The starting design is a nanobody that lies across a helical, largely acidic face of its target, a ferredoxin from Candidatus Melainabacteria. All structures and outcomes here come from prediction, and none has been measured in a laboratory.

Target sequence: MPKILNLKQVWRDCIESCSDCHNVCVETAAYSLQQGGELSDAKHIAILYDCIDICQASINSMSRGSELANKICATCGNICEICANHCDMFDDSKVKDCARVCRECAAQCREMAAVSV

Starting nanobody: QVQLQESGGGLVQAGGSLRLSCAASGTISDDKTQGWYRQAPGKQREWVAGIFRRGSAVYADFVKGRFTISRDNAKNTVFLQMNSLKPEDTAVYYCNRRERYRYSSFDPWGKGTQVTVSS

Predicted starting complex, target first:
Amino acid sequence: MPKILNLKQVWRDCIESCSDCHNVCVETAAYSLQQGGELSDAKHIAILYDCIDICQASINSMSRGSELANKICATCGNICEICANHCDMFDDSKVKDCARVCRECAAQCREMAAVSV
Amino acid sequence: QVQLQESGGGLVQAGGSLRLSCAASGTISDDKTQGWYRQAPGKQREWVAGIFRRGSAVYADFVKGRFTISRDNAKNTVFLQMNSLKPEDTAVYYCNRRERYRYSSFDPWGKGTQVTVSS
Repeated sequence: MPKILNLKQVWRDCIESCSDCHNVCVETAAYSLQQGGELSDAKHIAILYDCIDICQASINSMSRGSELANKICATCGNICEICANHCDMFDDSKVKDCARVCRECAAQCREMAAVSV
Repeated sequence: QVQLQESGGGLVQAGGSLRLSCAASGTISDDKTQGWYRQAPGKQREWVAGIFRRGSAVYADFVKGRFTISRDNAKNTVFLQMNSLKPEDTAVYYCNRRERYRYSSFDPWGKGTQVTVSS
């Protein structure tokens, strides 16, 4: 049974962070392809897409009150940190801001996963 | 609207410490994330640390372990305690508030506070 009406503030904050990260990664992927060059590197784009996908899965799981949400969010935190580290390799202000958003999301996902232990 | 004022910078020898302050005035919301940024001459402004509305902190990889961000809610002031300072930490430090949803929106930047670390 979904527990959507009784979500803890930690879960709500994590949903909000994953939503922000999802949107920023989508926008950063589009931006990166428009800029071309090193930013259009296939690995860069693929990592952004992986971050997009796991953030959406985390939002869905938490919004339903899934008993597996903490496991999904733990994975999301790991992937978002990998994405942030990769984005930091580029000397571009928009990509650096994406790195920041991904690190903030990873921190929130880590807190959410820890609360369920 | 929010006005942010940075203070606490100065000249310090390598290995030393400084505590920066960011006082906010005007309309304040607990829903916004606050952060510290820095810019060295000839480099892009880079994010240093952030503090969430619930008080937890997040740091850029290069400063984790040496700096601590904190907040005094009663005074609407955010702090950055900087320990074990290195010459590469020399920069103008800025505080700013950002919309959590927007990837590039910030309040206008202030003048910042200069931190100079001598070897």

Numbering is sequential along each chain and follows no antibody scheme. In CDR2, the binder's Arg53 forms salt bridges with target Asp13 and Glu16, and its Arg54 with Asp13 and Glu111. Binder Phe52 rests on target Glu104 and Gln108, Ser56 hydrogen-bonds to Glu111, and Val58 covers Arg103, Glu104 and Ala107. In CDR3, binder Arg100 pairs with target Glu16 and Asp20, while Tyr101 and Tyr103 lie along the stretch from Asp20 to Glu27. The target's own Arg100 meets the binder's Trp47 and Arg98.

Each step makes substitutions in the parent sequence, the best design so far, and is compared with it.

What does F52Y/R53D/F106L do to the starting design?

Computed binding goes down sharply, and no reliable pose emerges. R53D puts a negative charge where arginine paired with target Asp13 and Glu16, so repulsion is a likely cause. The added hydroxyl at binder position 52 or the change to Phe106, which had no steady contact, could also contribute.

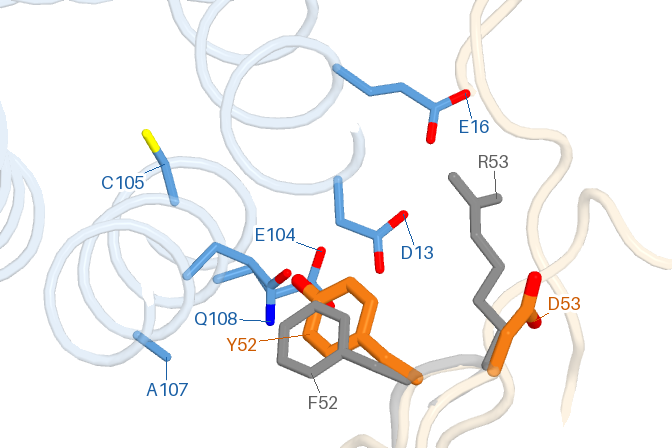
F52Y and R53D are laid onto the earlier pose near target Asp13, Glu16, Glu104 and Gln108, with old side chains gray, new ones orange and target residues blue. These views use one predicted model apiece and draw its polar contacts as dashes; some don't hold up in repeat predictions, and the text doesn't count them.

How does R53G fare on its own?

It comes out far behind in the prediction, with no dependable placement. Glycine removes the salt bridges to target Asp13 and Glu16 without introducing repulsion, which suggests that the arginine itself helps hold the binder in place.

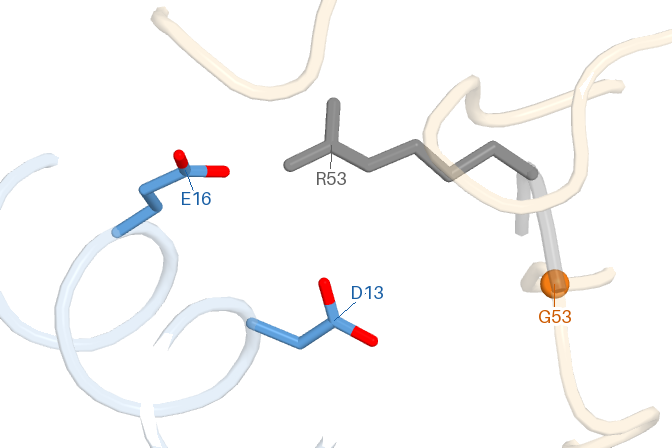
R53G is shown beside target Asp13 and Glu16.

What happens next door, with R54Q?

Computed binding drops steeply, and the pose becomes uncertain. Binder Arg54 lay against target Gln9 and Val10 and paired with Asp13 and Glu111. Neutral glutamine cannot form salt bridges, and the starting pose appears to depend on them.

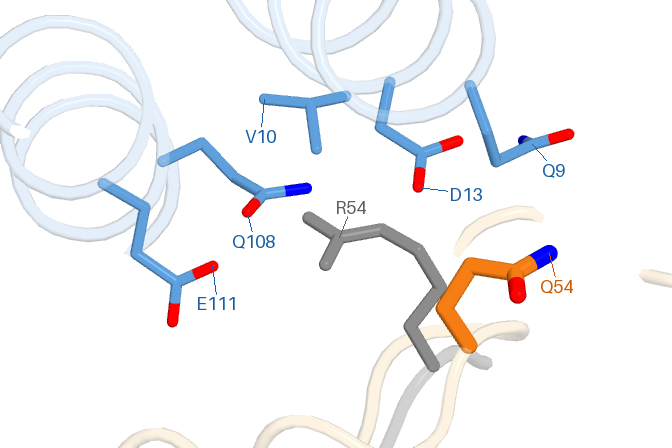
R54Q is shown among target Gln9, Val10, Asp13 and Glu111.

What is the effect of F52L?

This step comes out far ahead in the prediction. Phenylalanine sat on target Glu104 and Gln108, whereas leucine sits on Ala107 and Gln108, and the pose shifts. Binder Lys32 gains a salt bridge with target Glu16, and Tyr37 and Gln44 reach target Arg100 and Ser93, although binder Arg54 loses its salt bridge with Glu111. The smaller, nonaromatic side chain may let the nanobody settle more comfortably against the helix. F52L enters the parent sequence.

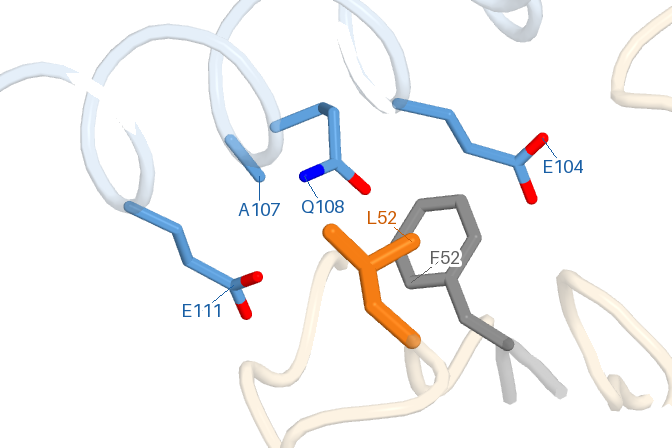
F52L is shown against target Glu104, Ala107, Gln108 and Glu111.

How does R54K/Y59T/Y101W compare with this parent?

Computed binding goes down a long way. Binder Tyr101 had contacted target Ser17 and hydrogen-bonded with Asp20, Arg100 and Gln108, but tryptophan only grazes Asp20, perhaps because it is too bulky. Lys54 loses the contact with target Val10, and position 59 remains marginal. The binder's Lys32 also loses its salt bridge with Glu16.

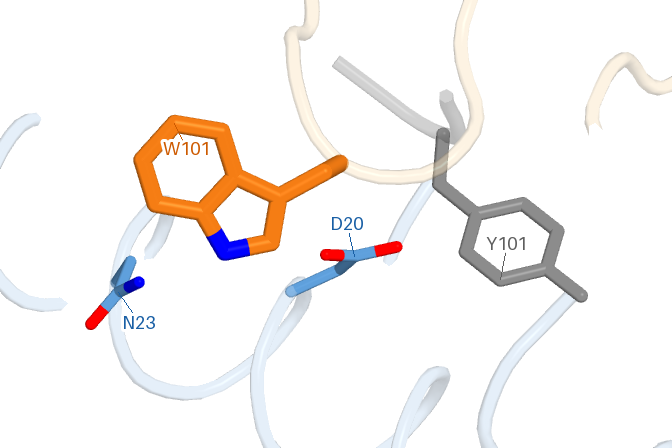
Y101W is shown near target Asp20 and Asn23, with the old binder laid onto the new pose.

Where does R54L/V58P/Y103W land?

It lands behind the parent in the prediction. Leucine keeps the arginine's contacts with target Val10 and Glu111, proline extends from Glu104 to Arg103 and Ala107, and tryptophan finds no steady partner. The cost may lie elsewhere, since the binder's Lys32 and Arg100 lose their salt bridges with target Glu16 and Asp20.

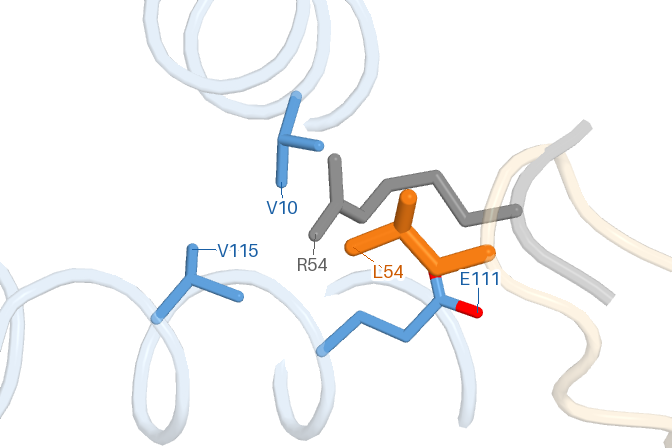
R54L is shown near target Val10, Glu111 and Val115.

What comes of D31V/K32R/R54G?

Computed binding goes up. Binder Lys32 touched target Asp13 and paired with Glu16; arginine keeps both and adds a salt bridge to Asp20, as suits a broad charged group that can span neighboring acids. Val31 makes no steady contact, and Gly54 hardly reaches target Glu111, so Arg54 seems dispensable in this shifted pose. No substitution can be credited alone, and all three are carried forward.

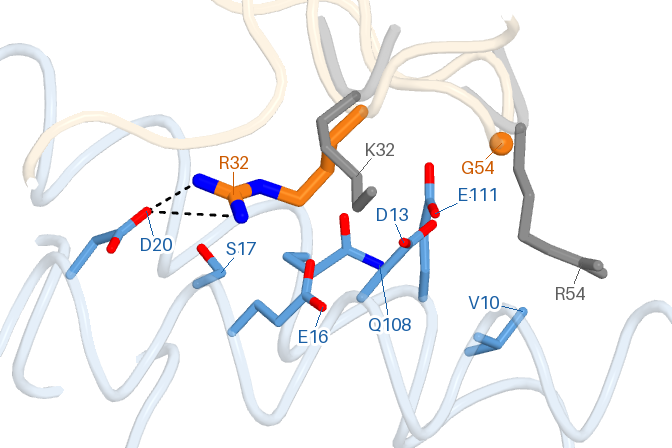
K32R and R54G are shown with target Val10, Asp13, Glu16, Asp20 and Glu111.

What does R102H do?

Computed binding stays about level. Binder Arg102 formed a salt bridge with target Glu27, which histidine only brushes, so that pairing seems to contribute little here. The parent keeps its arginine.

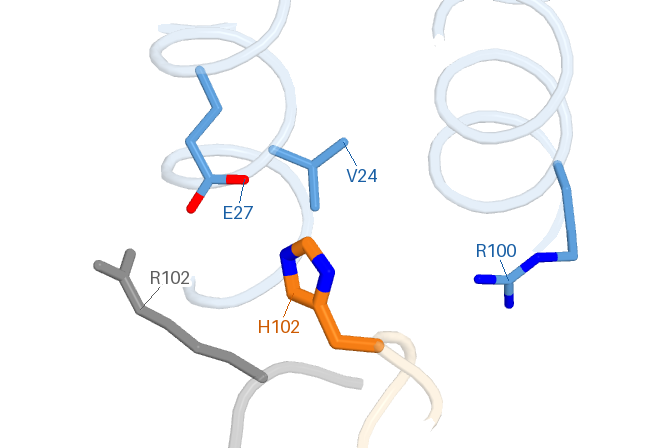
R102H is shown near target Val24, Glu27 and Arg100, with the old binder laid onto the new pose.

How does the design respond to L52I/R53P/R100E?

It comes out behind in the prediction, in a shifted pose. Isoleucine adds target Glu104 and Glu111 to leucine's contacts, but proline gives up the salt bridge with Asp13. Binder Glu100 loses arginine's light touch on target Asp20, and binder Arg98 loses its pairing with Glu104. Making the binder less positive beside so many acids plausibly outweighs the extra packing.

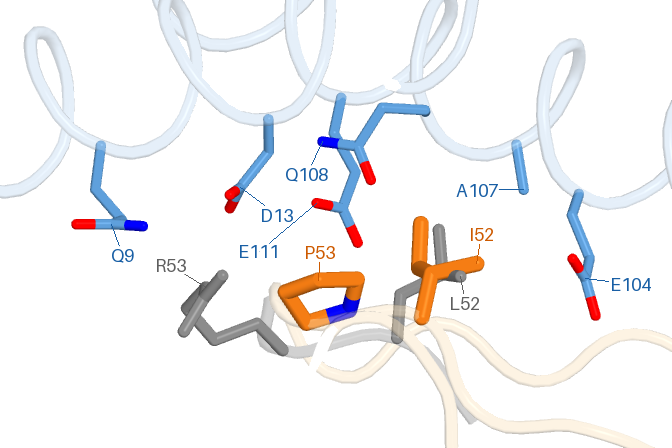
L52I and R53P are shown with target Gln9, Asp13, Glu104, Ala107, Gln108 and Glu111.

What about G54D/G55L/Y101H?

Computed binding falls sharply, leaving no trustworthy pose. Both binder glycines lay at the edge of target Glu111, where aspartate could be repelled and leucine could crowd the loop. Binder Tyr101 had contacted target Asp20 and Val24 and hydrogen-bonded to Asp97. This step cannot separate the histidine's effect from the CDR2 changes.

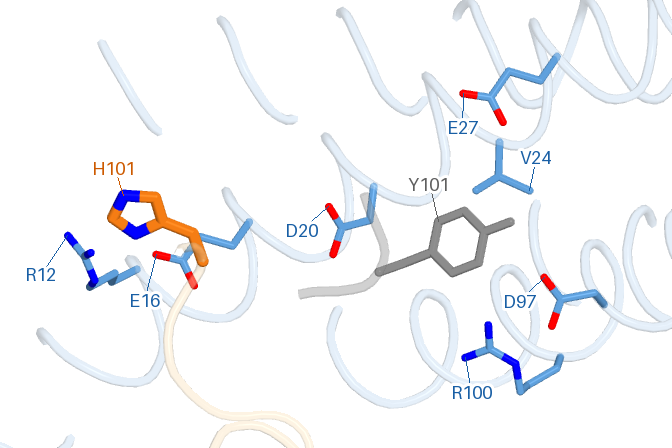
Y101H is laid onto the earlier pose near target Asp20, Val24, Asp97 and Arg100.

What follows from R32F/R53G/R100A?

The variant comes out far behind in the prediction and has no settled placement. Binder Arg32 had paired with target Glu16 and Asp20, Arg53 had paired with Asp13, and Arg100 had lightly touched Asp20. The replacements are all uncharged, which probably leaves this acidic strip without the partners it needs.

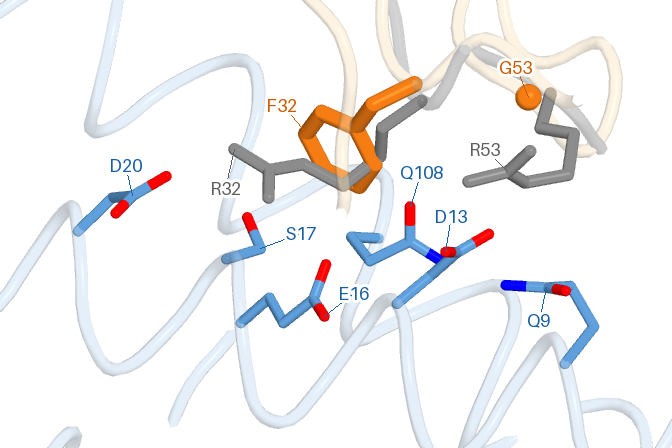
R32F and R53G are laid onto the earlier pose beside target Gln9, Asp13, Glu16 and Asp20.

What difference does S56I make?

Computed binding goes down steeply. Binder Ser56 hydrogen-bonded to target Glu111 through both backbone and side chain. Isoleucine lies against Ala107, Gln108 and Glu111 but keeps neither bond, and binder Leu52 loses its contact with Ala107. A small polar residue seems to suit this carboxylate better than a branched hydrocarbon does.

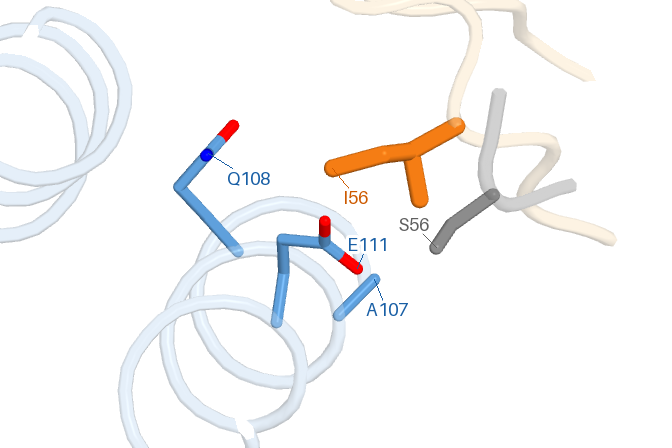
S56I is shown against target Ala107, Gln108 and Glu111.

How does S56D/E99M/Y101R turn out?

It trails far behind in the prediction and adopts a different pose. Binder Asp56 leaves target Glu111, possibly repelled, and pairs with Lys8. Met99 removes a negative charge that sat near target Asp13 and Glu16. Binder Arg101 gains a salt bridge with Asp20, but loses tyrosine's bond to Asp97 and approaches the target's positive Arg100. The new salt bridges apparently fail to compensate for the lost arrangement.

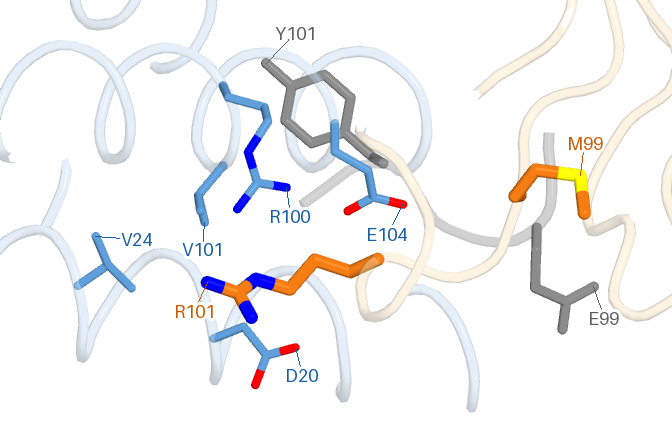
Y101R and E99M are shown near target Asp20, Arg100, Val101 and Glu104, with the old binder laid onto the new pose.

What does S56G/Y59D/R98L bring?

Computed binding drops heavily, and the pose shifts. Glycine keeps the backbone hydrogen bond to target Glu111 but lacks serine's hydroxyl. Binder Leu98 still touches target Glu104 but cannot make arginine's salt bridge, while position 59 stays at the fringe of target Arg103. Either lost polar interaction could matter.

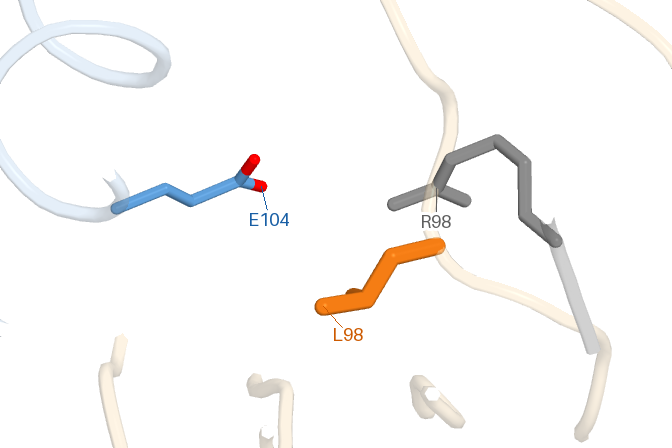
R98L is shown beside target Glu104, with the old binder laid onto the new pose.

Where does V58W/R100L/R102D leave the design?

The prediction puts it far behind. Tryptophan adds target Ala107 to valine's contact with Glu104, but the pose shifts and the binder's Trp47 leaves target Arg100. Binder Leu100 only skims Glu16, and Asp102 loses the pairing with target Glu27. Since R102H shed that pairing without cost, the added bulk, the new negative charge or the loss of binder Arg100 are likelier explanations.

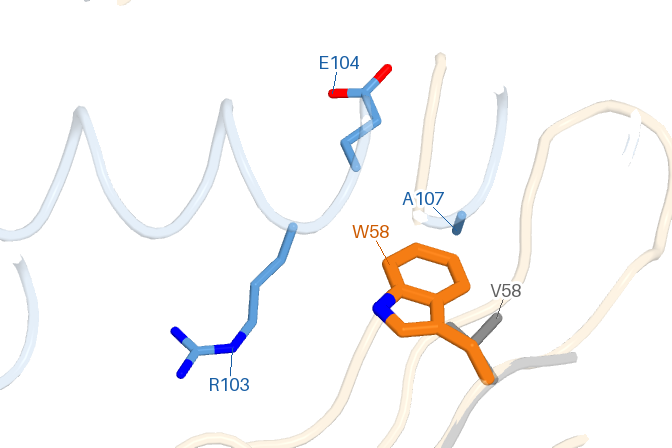
V58W is shown near target Arg103, Glu104 and Ala107, with the old binder laid onto the new pose.

What happens with T33V/Y101H/Y103R?

Computed binding goes up. Binder His101 hydrogen-bonds to target Ser17 and Glu104 and nestles against Asp20 and Val101; its compact polar ring seems well suited to linking the two helices. Tyrosine's bond to target Asp97 is lost, but binder Arg103, replacing a residue with no steady contact, forms a salt bridge there despite the nearby target Arg100. Val33, like threonine, scarcely touches Glu104.

All three substitutions join the parent sequence, with none isolated as the cause. The earlier setback involving Y101H may therefore have come from the accompanying CDR2 changes.

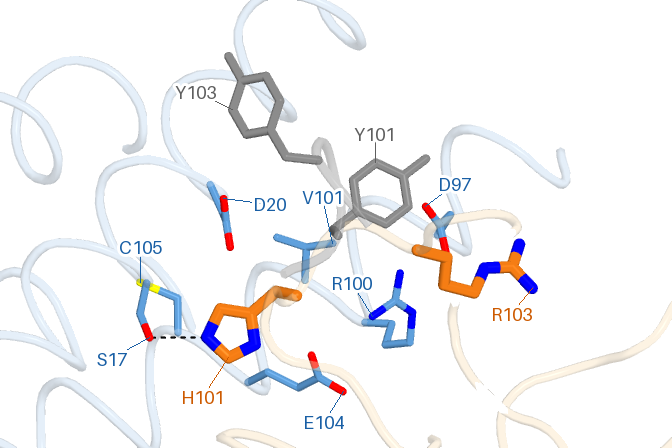
Y101H and Y103R are shown with target Ser17, Asp20, Asp97, Val101 and Glu104, with the old binder laid onto the new pose.

How does R32Y/R98G/R103S measure up?

It comes out behind in the prediction. Binder Tyr32 still covers target Asp13 and Glu16 and hydrogen-bonds to Asp20, but arginine's salt bridges are gone. Gly98 and Ser103 lose the pairings with target Glu104 and Asp97. Removing those arginines also relieves like-charge contact with the target's Arg100, but apparently not enough to offset the losses.

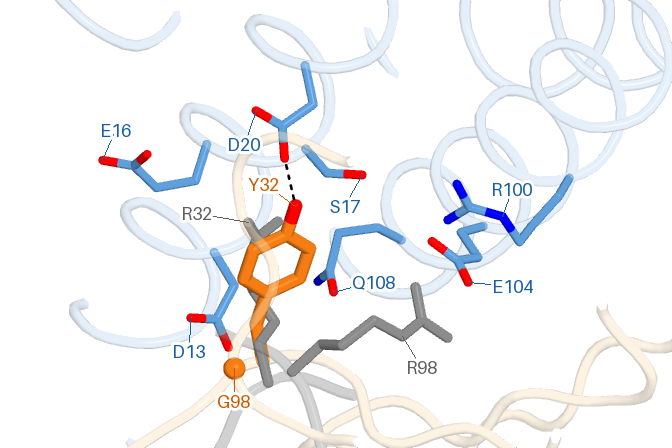
R32Y and R98G are shown with target Asp13, Glu16, Asp20, Arg100 and Glu104.

What is the result of V58D?

Computed binding goes down sharply. Binder Val58 rested on target Glu104, whereas aspartate pairs with Arg110 in a shifted pose, perhaps pushed away by the glutamate. The binder's Arg32 loses its salt bridge with target Asp20, and Trp47 comes off target Arg100. A new salt bridge seems a poor trade when it displaces the rest of the interface.

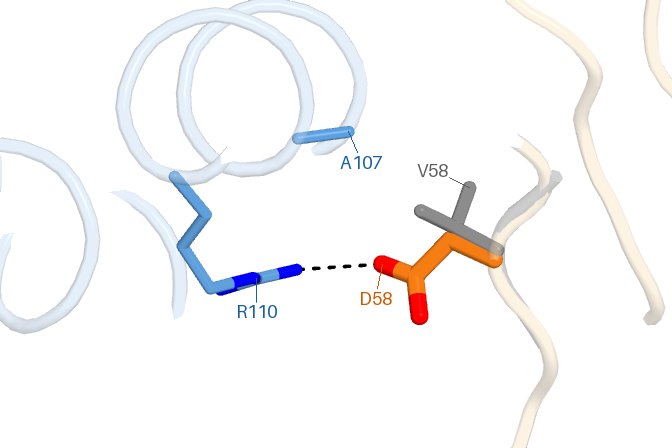
V58D is shown near target Ala107 and Arg110, with the old binder laid onto the new pose.

How does R32K/R53K/G54F perform?

It falls far behind in the prediction. Binder Lys32 pairs only with target Asp20, where arginine also engaged Asp13, Glu16 and Ser17, and Lys53 loses the salt bridge with Asp13. Phe54 lies on target Glu111, while the pose shifts and binder Ser56 loses its backbone bond there. Net charge is unchanged, so arginine's shape, the bulk of phenylalanine, or both probably matter.

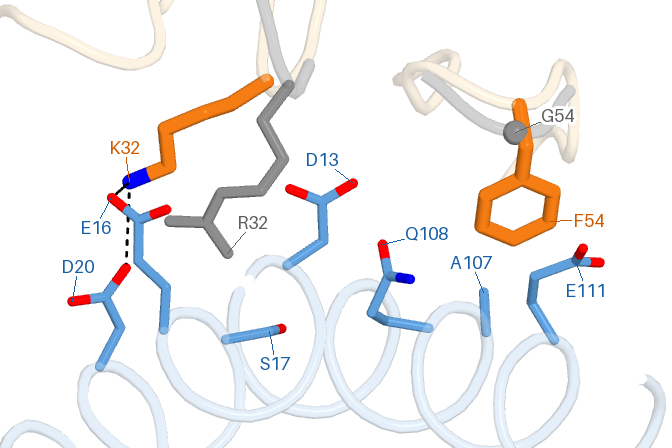
R32K and G54F are shown with target Asp13, Glu16, Ser17, Asp20 and Glu111.

The best design overall carries D31V/K32R/T33V/F52L/R54G/Y101H/Y103R. It comes out far ahead of the start in the prediction, with a confidently modelled interface.

Final nanobody: QVQLQESGGGLVQAGGSLRLSCAASGTISDVRVQGWYRQAPGKQREWVAGILRGGSAVYADFVKGRFTISRDNAKNTVFLQMNSLKPEDTAVYYCNRRERHRRSSFDPWGKGTQVTVSS

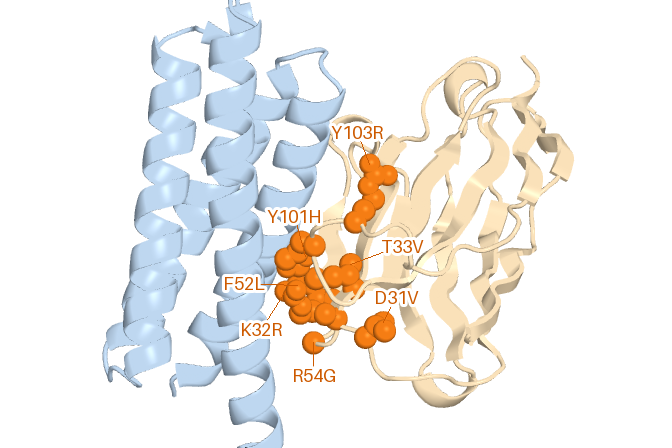
The whole final complex is shown with the target pale blue, the binder pale orange and the side chains that differ from the start as orange spheres.

The predictions favor a binder that meets the target's acids with well-placed arginines: Arg32 and Arg53 along target Asp13, Glu16 and Asp20, supported by binder Arg100 at Asp20, Arg98 at Glu104 and Arg103 at Asp97. The pairing of binder Arg102 with target Glu27 appears optional. Between the helices, they favor a compact hydrogen-bonding ring at binder position 101, though histidine was only tried alongside other substitutions.

In CDR2, they favor modest side chains: Leu52 on target Ala107 and Gln108, Val58 on Glu104, and Ser56 offering its hydroxyl to Glu111. Leucine at 52 is the only gain traced to a single substitution, and with it in place, position 54 can be glycine.

The predictions disfavor removing Arg53, placing acids at binder positions 53, 54, 56 or 58, and adding bulk near target Glu111, although several of these changes were seen only in combination. Extra packing or a new salt bridge tends not to help computed binding when it costs the polar contacts already in place.